# Side-chain recognition between a minibinder and a fungal dehydrogenase

The target is 3beta-hydroxysteroid 3-dehydrogenase from Xylariales, possibly a single domain of it: MSTKGTILLTGANGGLGVAVVRKIVSRPELAAYHGLYAVRESSSSQRLRSALRDATVGPHSHDIVSLDLTRLDAVRDVATTINARVAAGEIPPIRALILNAAYLEFEEQTWTAEGFDTSFAATYLGHWLLTLMLLQSVDRNYGRILVIGSSAHE

The starting design is a 76-residue minibinder: MVTSISLKTLLEIIEIVKKNSDDIEEALVKLLLFLFNIFNSEDDQEIEPEYYEKFSKASDEQREKARKMVKKVLNS

A model of the two together, with the target as the first chain:
């Protein structure tokens, strides 16, 4: 199995997330990384699964992980599991941690989201917690955090 | 828009925040505000350590909201 690194992508079943996955699996140099694709519910991630089935450049090692970013306990559990797998050598260190904020719906006043839309605010907080907990598993030499902002057009 | 941060740069920013904070709660609030400002950035960019100040601005209301969120994390 390739040990080049892990690309972790949140929101992988959304429109922009699927486009990123299609780019990864279509480029041999990117497909050689282990793909760790986080979606809210892995059993209902049909767009992502279709993109992965359509891969034609060769084998692409990947896992699809359920992650509900609005639940701190779920974020902690997933981060702990990923850290354990990296520490055990089951998957490579994270080469790219891609935070796909483009699937988040931002209100005009994100800090005063009204009615205190806790689901929206918790998604922000979930990404923050995920990132901090995963720092120990990010590749010390080449690791990067990439933030795809809410104004992305693809 | 894509903002890119190397791990080295992020760790340097974390150290700057720790040195300029009185306790862990204050440090975490600053890091949350930093991330949220990056999420709202409209530019393609590579983050440098000196960018921390640019992305740390917040109203009193934003700081208090961030504090409430951080306390939720610390208490859970």
């Amino acid at each position: 199995m390739s040990t080049k690194g892990t690309i972790l992508l949140t929101g992988a079943n959304g429109g922009l997330g699927v486009a990123v996955v299609r780019k990864i699996v279509s480029r041999p140099e990117l497909a050689a990384y282990h793909g760790l694709y986080a979606v809210r519910e892995s059993s209902s991630s049909q767009r992502l699964r279709s993109a992965l089935r359509d891969a034609t450049v060769g084998p692409h090692s990947h896992d699809i992980v359920s992650l509900d970013l609005t639940r701190l306990d779920a974020v902690r559990d997933v981060a702990t599991t990923i850290n354990a797998r990296v520490a055990a050598g089951e998957i490579p260190p994270i080469r790219a941690l891609i935070l796909n904020a483009a699937y988040l719906e931002f209100e005009e006043q994100t800090w005063t989201a009204e009615g205190f839309d806790t689901s929206f605010a918790a998604t922000y907080l979930g990404h923050w917690l995920l990132t901090l907990m995963l720092l120990q598993s990010v590749d010390r030499n080449y690791g990067r955090i990439l933030v795809i902002g809410s104004s992305a057009h693809e | 828009m894509v903002t890119s941060i190397s791990l080295k740069t992020l760790l340097e920013i974390i150290e700057i925040v720790k040195k300029n904070s009185d306790d862990i709660e204050e440090a975490l609030v600053k890091l949350l505000l930093f991330l949220f400002n990056i999420f709202n950035s409209e530019d393609d960019q590579e983050i440098e350590p000196e960018y921390y100040e640019k992305f740390s601005k917040a109203s009193d209301e934003q700081r208090e909201k961030a504090r409430k969120m951080v306390k939720k994390v610390l208490n859970s």

## The site

The binder's first strand pairs with the target strand running from Arg144 to Ile148, and binder Glu46 forms a salt bridge with target Arg144. The binder's second and fourth helices cover a largely hydrophobic target surface that includes Tyr124, Leu125 and Trp128. Every structure and every effect on binding described here comes from computation, not experiment.

## F36Y and K72W

Binder Phe36, in the second helix, rests against target Trp111 and Tyr124; binder Lys72, in the fourth, meets target Leu72. The candidate is predicted to perform better than the starting design.

Tyr36 keeps only the Tyr124 contact, while Trp72 spans target Leu72 and Leu125. The indole may bury more hydrophobic surface, though either substitution could be responsible. Both are carried forward.

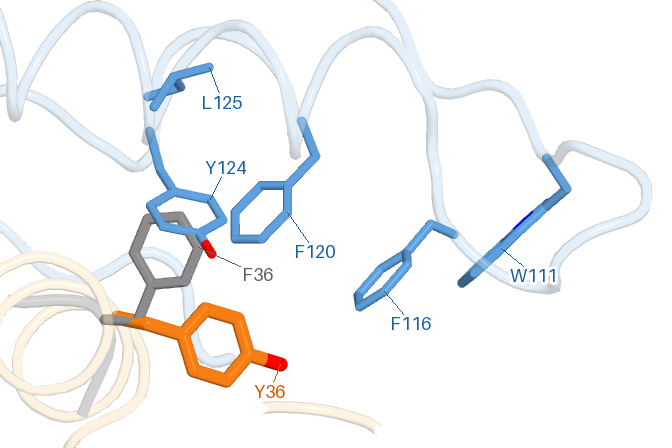
F36Y near target Trp111 and Tyr124, with the old side chain gray, the new one orange and target residues blue. Each close-up shows one of several predicted models, with close polar atoms joined by dashes; only those that persist from model to model count as bonds in the text.

## T3V and K65F

Binder Thr3 makes a backbone hydrogen bond with target Val147, and Lys65, in the binder's fourth helix, grazes target Phe116. Modelled engagement is comparable to that of the best design so far, which stands.

Val3 preserves the bond, as suits another beta-branched residue. Phe65 reaches target Trp111, Phe116 and Ala121 without evident benefit.

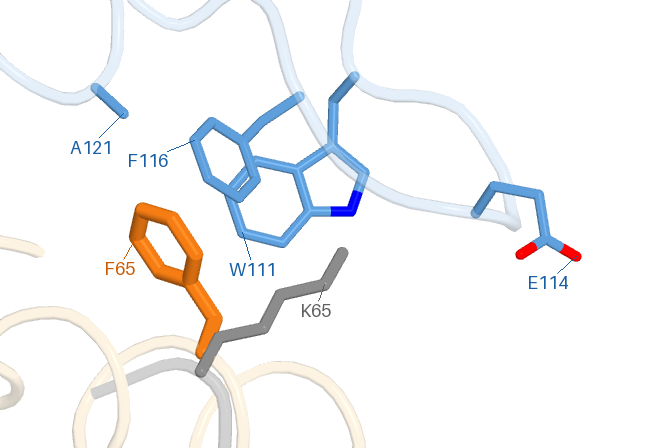
K65F beside target Trp111, Phe116 and Ala121.

## L28V and I38G

In the binder's second helix, Leu28 touches target Trp128 and Ile38 touches target Val147. The substitutions are expected to leave binding far weaker and are discarded.

Neither replacement holds a steady contact. Shortening probably leaves gaps in the hydrophobic packing, and glycine may also loosen the helix.

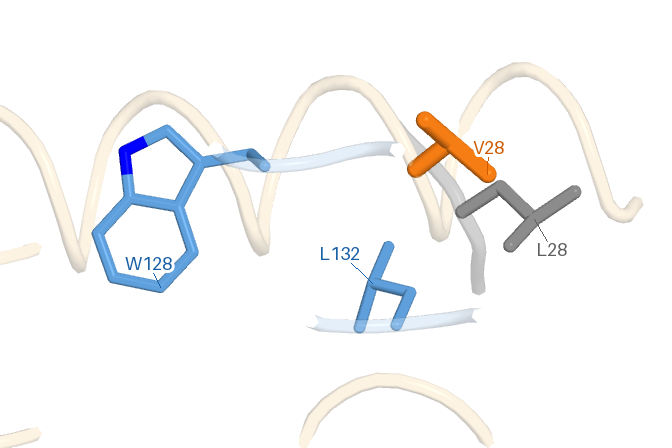
L28V with target Trp128 and Leu132.

## F39M and S41T

Phe39, in the binder's second helix, contacts target Leu99, Ala101, Tyr124, His127 and Val147; binder loop residue Ser41 has no steady partner. The pair renders predicted binding neither stronger nor weaker and is not kept.

Met39 retains all those contacts except Leu99, and Thr41 stays unengaged. An aromatic ring seems dispensable at position 39.

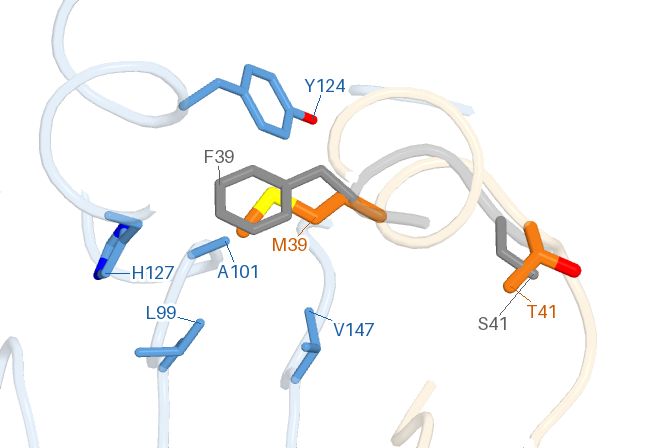
F39M and S41T with target Tyr124, His127 and Val147.

## S4V and L35W

Binder strand residue Ser4 hydrogen-bonds to target Arg144, while second-helix Leu35 leans on target Trp128. In the model, this candidate performs on par with the best design so far and is set aside.

Val4 trades the hydrogen bond for packing. Trp35 adds target Leu99, Tyr124, His127, Thr131 and Val147, so a gain there may offset a loss on the strand.

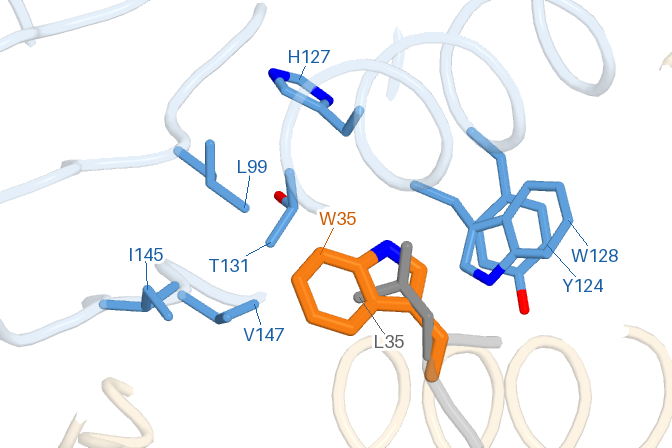
L35W among target Tyr124, His127 and Trp128.

## I5D and L7Y

Binder Ile5 pairs its backbone with target Ile145. Leu7, in the binder's first helix, touches target Val138 and Arg140 and shares a backbone bond with Gly143. Computed engagement falls sharply, and the candidate is dropped.

No reliable bound arrangement emerges, so the new contacts are unknown. Placing a charged aspartate beside a hydrophobic strand is one plausible cause.

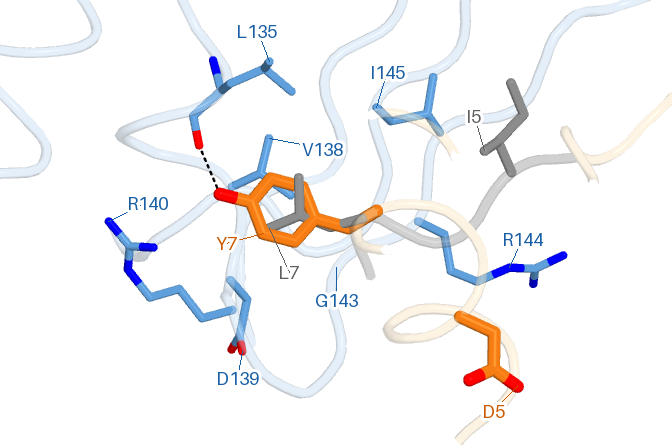
I5D and L7Y with target Val138, Arg140 and Ile145.

## T3Y and K65L

Binder Thr3 pairs with target Val147, and binder Lys65 skims target Phe116. These substitutions are predicted to loosen binding greatly and are rejected.

Tyr3 keeps the backbone bond and Leu65 meets target Trp111, so the contacts do not explain the loss. Since position 65 tolerates phenylalanine, suspicion falls on the bulky tyrosine.

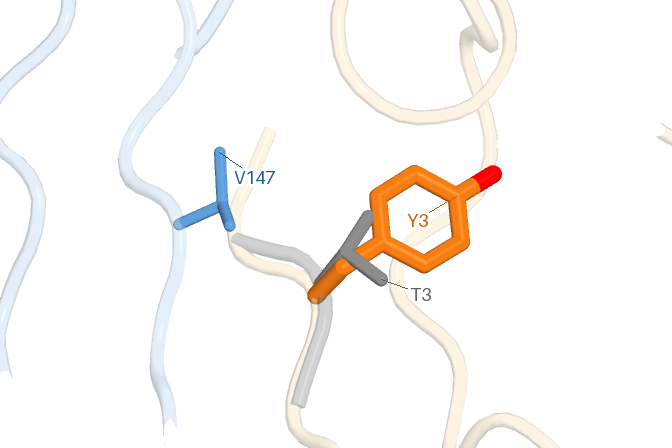
T3Y opposite target Val147.

## I5W and K8S

Binder Ile5 bonds to the backbone of target Ile145; first-helix Lys8 lightly brushes target Arg140 and Asn141. The changes make the modelled binder much less effective, and neither is retained.

Trp5 keeps the bond and presses against target Ile145 and Val147, while Ser8 disengages and binder Leu7 loses target Arg140. The large ring may disturb neighbouring packing.

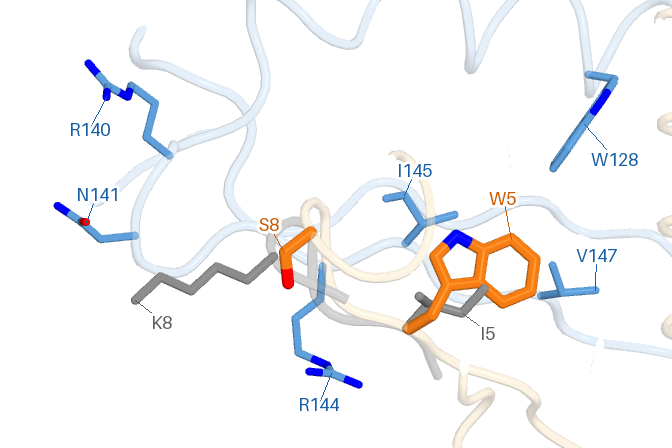
I5W and K8S with target Arg140, Asn141, Ile145 and Val147.

## L35F and K65I

Binder Leu35 contacts target Trp128, and binder Lys65 just reaches target Phe116. Predicted performance is about level with the best design so far, which remains in place.

Phe35 adds target Leu99 and His127, and Ile65 meets target Trp111 and Thr112. Extra hydrophobic contact again brings no clear gain.

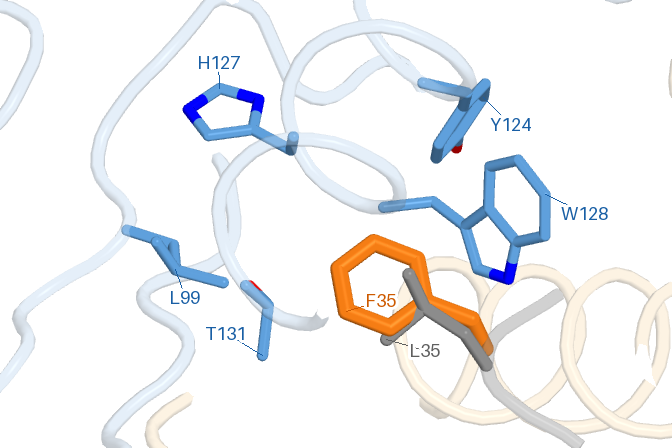
L35F near target Leu99, His127 and Trp128.

## I5M and L32I

Binder Ile5 pairs with target Ile145, while second-helix Leu32 lies across target Tyr124, Leu125 and Trp128. The computed effect is a large drop in engagement, so both substitutions are discarded.

Met5 preserves the pairing, but Ile32 retains only Leu125, and binder Leu28 loses target Trp128. Branching near the backbone may fit this helical surface poorly, although methionine could contribute.

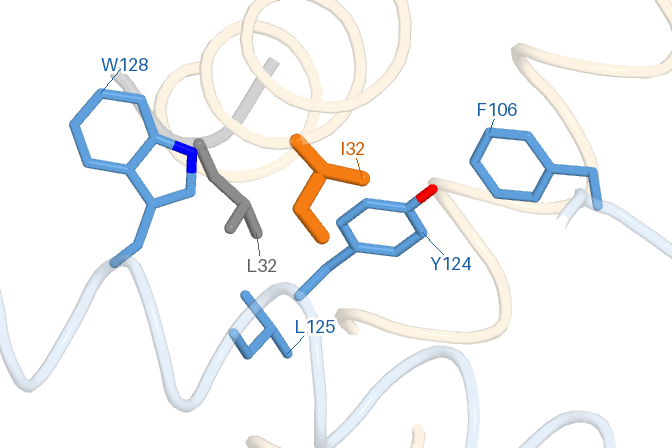
L32I against target Tyr124, Leu125 and Trp128.

## L35Y and E50K

Binder Leu35 rests on target Trp128; Glu50, in the binder's third helix, has no lasting target contact. Together the substitutions are expected to tighten binding, and both are carried forward.

Tyr35 bridges target Tyr124, Trp128 and Val147, and binder Phe39 shifts toward target Gly149 and Ser150. Linking the target's helix and strand may help. Lys50 remains unengaged, but a longer-range charge effect cannot be excluded.

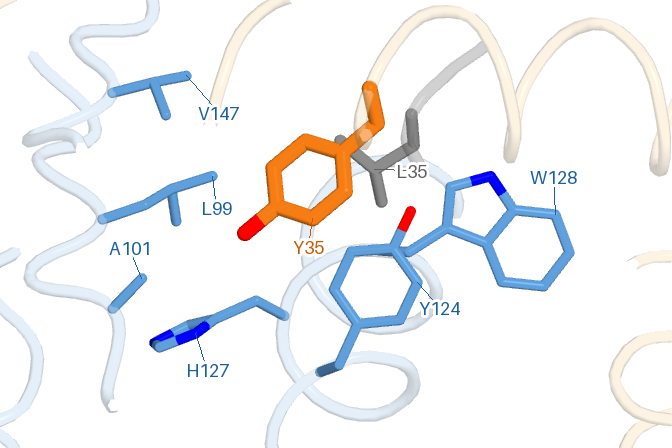
L35Y among target Tyr124, Trp128 and Val147.

## L28G and Y35S

Binder Leu28 and Tyr35 both touch target Trp128, with the tyrosine also reaching target Tyr124 and Val147. The pair renders predicted binding far weaker and is not adopted.

Gly28 and Ser35 scarcely reach Trp128. Uncovering its broad nonpolar ring probably accounts for much of the cost.

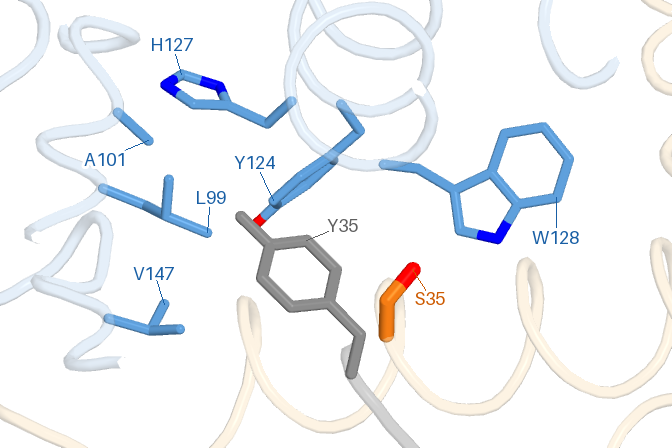
Y35S with target Tyr124, Trp128 and Val147.

## L7N and M69I

Binder Leu7 sits against target Val138 and Arg140; fourth-helix Met69 contacts target Trp111, Phe116 and Leu125. The candidate is modelled to perform worse than the best design so far and is dropped.

Asn7 gains hydrogen bonds to the target backbone at Val138 and Asp139 but loses Arg140, while Ile69 loses Trp111. The new bonds may not repay the cost of stripping water from an amide.

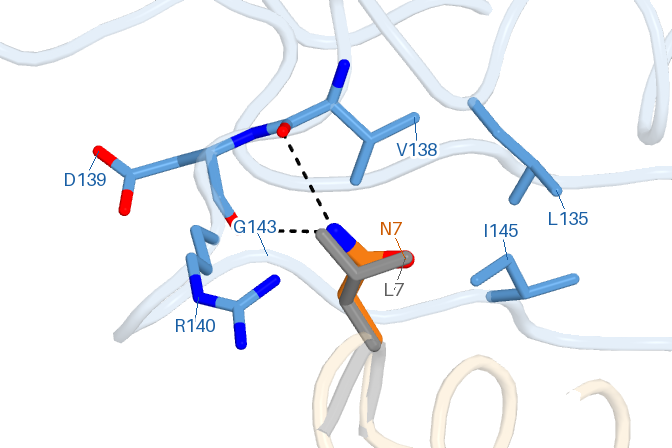
L7N beside target Val138, Asp139 and Arg140.

## L33F and E46R

Leu33, in the binder's second helix, now has no steady target contact, whereas binder loop residue Glu46 pairs with target Arg144. Predicted engagement is greatly reduced, and neither substitution is kept.

Neither new residue holds on to the target. The likely cause is that arginine replaces a salt bridge with like charges.

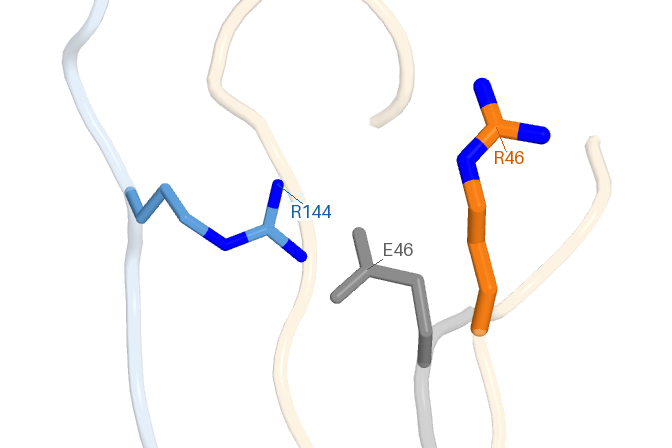
E46R with target Arg144.

## E46M and V73L

Binder Glu46 supplies the salt bridge, and fourth-helix Val73 nestles among target Leu72, Leu125, Trp128 and Leu129. This candidate is expected to bind much less tightly and is rejected.

Met46 touches target Arg144 without complementing its charge. Leu73 keeps a backbone hydrogen bond to target Arg76 but loses Leu72 and Leu125. Both losses may matter.

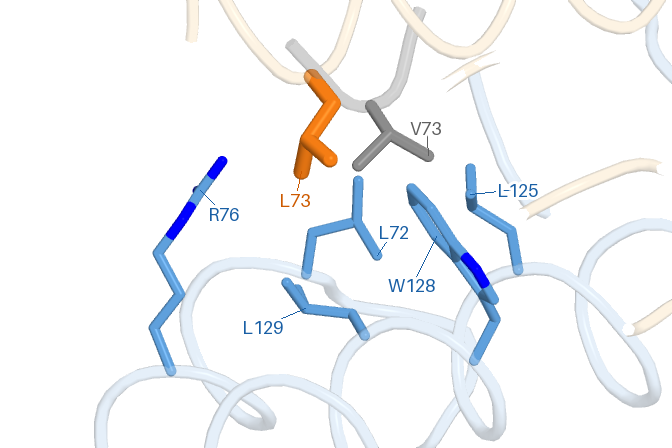
V73L among target Leu72, Arg76, Leu125 and Trp128.

## V2I and E46L

Binder strand residue Val2 lies on target Leu146, and binder Glu46 faces target Arg144. The substitutions leave computed affinity far lower and are discarded.

Ile2 keeps its contact, while Leu46 hardly reaches the arginine. The missing negative charge is again the likeliest explanation.

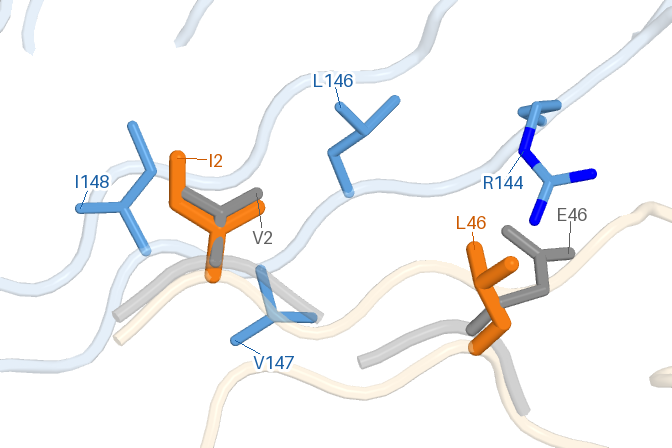
V2I and E46L with target Arg144 and Leu146.

## I5V and L31V

Binder Ile5 pairs with target Ile145, and second-helix Leu31 grazes target Trp128 and Leu132. The candidate is predicted to perform far worse than the best design so far and is set aside.

Both valines preserve these interactions, and Val5 also packs against Ile145, so local contacts offer little explanation. Smaller side chains might underfill the binder's own core.

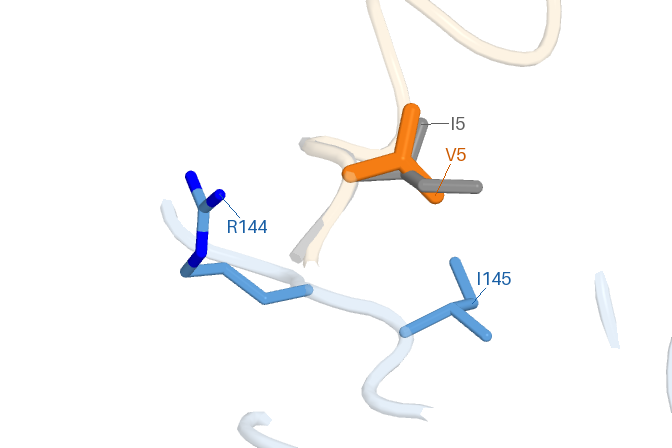
I5V beside target Arg144 and Ile145.

## L11F and L31I

Leu11, in the binder's first helix, brushes target Arg140; binder Leu31 skims target Trp128 and Leu132. Modelled engagement drops steeply, and the pair is not retained.

Phe11 meets target Leu135 and Ile31 stays peripheral, but binder Tyr35 loses target Tyr124 and Val147. The second helix may have shifted.

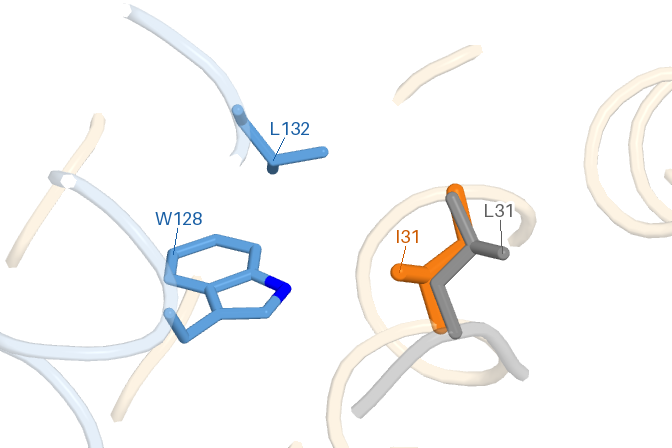
L31I near target Trp128 and Leu132.

## M1S and F39A

Binder Met1 makes a backbone hydrogen bond with target Gly149. Binder Phe39 makes one with target Ser150 and touches target Ala101, Leu104, Val147, Gly149 and Ser150. The substitutions are predicted to tighten binding, and both are kept.

Both backbone bonds survive, and Ala39 meets target Tyr124. Binder Tyr35 gains contact with target Leu99 and a hydrogen bond to target His127. Removing the phenyl ring may let the tyrosine settle, though Ser1 could share the credit.

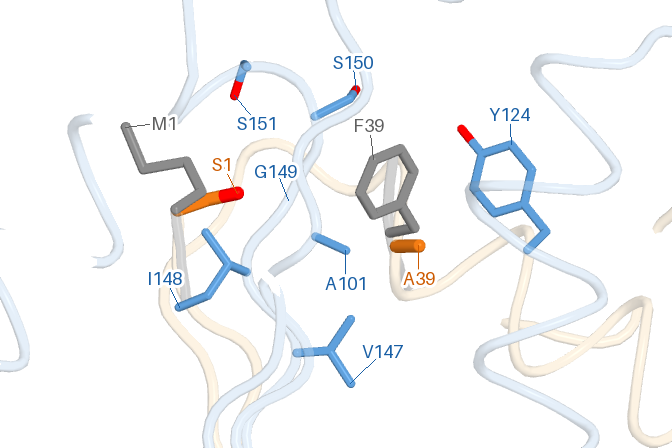
M1S and F39A with target Tyr124, Gly149 and Ser150.

## The resulting design

The best design overall carries M1S, L35Y, F36Y, F39A, E50K and K72W: SVTSISLKTLLEIIEIVKKNSDDIEEALVKLLLFYYNIANSEDDQEIEPKYYEKFSKASDEQREKARKMVKWVLNS

It is predicted to bind far better than the starting design, with a confidently modelled interface.

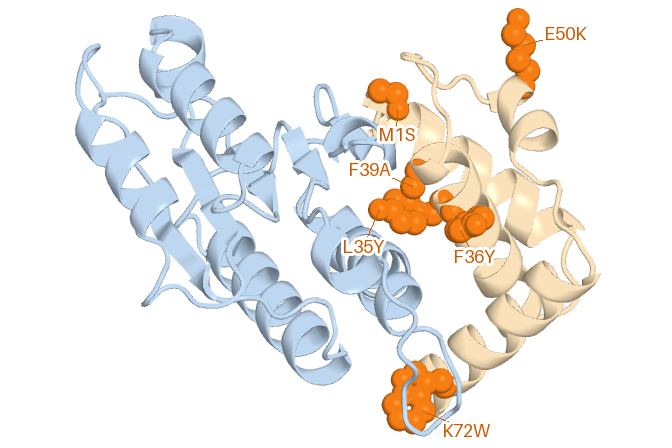
The whole final complex, with the target pale blue, the binder pale orange and substituted side chains as orange spheres.

## What this target wants from a binder

The predictions favor backbone pairing along target Gly143 to Ser150, hydrophobic cover over target Tyr124, Leu125 and Trp128, and a negative charge at binder position 46, opposite target Arg144. Because substitutions come in pairs, preferences at single positions remain inferences.

In and beside the binder's strand, they favor threonine or valine at 3, isoleucine at 5 and leucine at 7. In the second helix, they favor leucines at 28, 31 and 32, tyrosines at 35 and 36, and alanine at 39 alongside Tyr35. The binder's Met69, Trp72 and Val73 complete the hydrophobic cover.

They disfavor removing the charge at 46, shrinking the side chains around target Trp128, placing large aromatics at 3 or 5, and exchanging the second helix's interface leucines for beta-branched residues. Added contacts alone, as at position 65, do not ensure better predicted binding.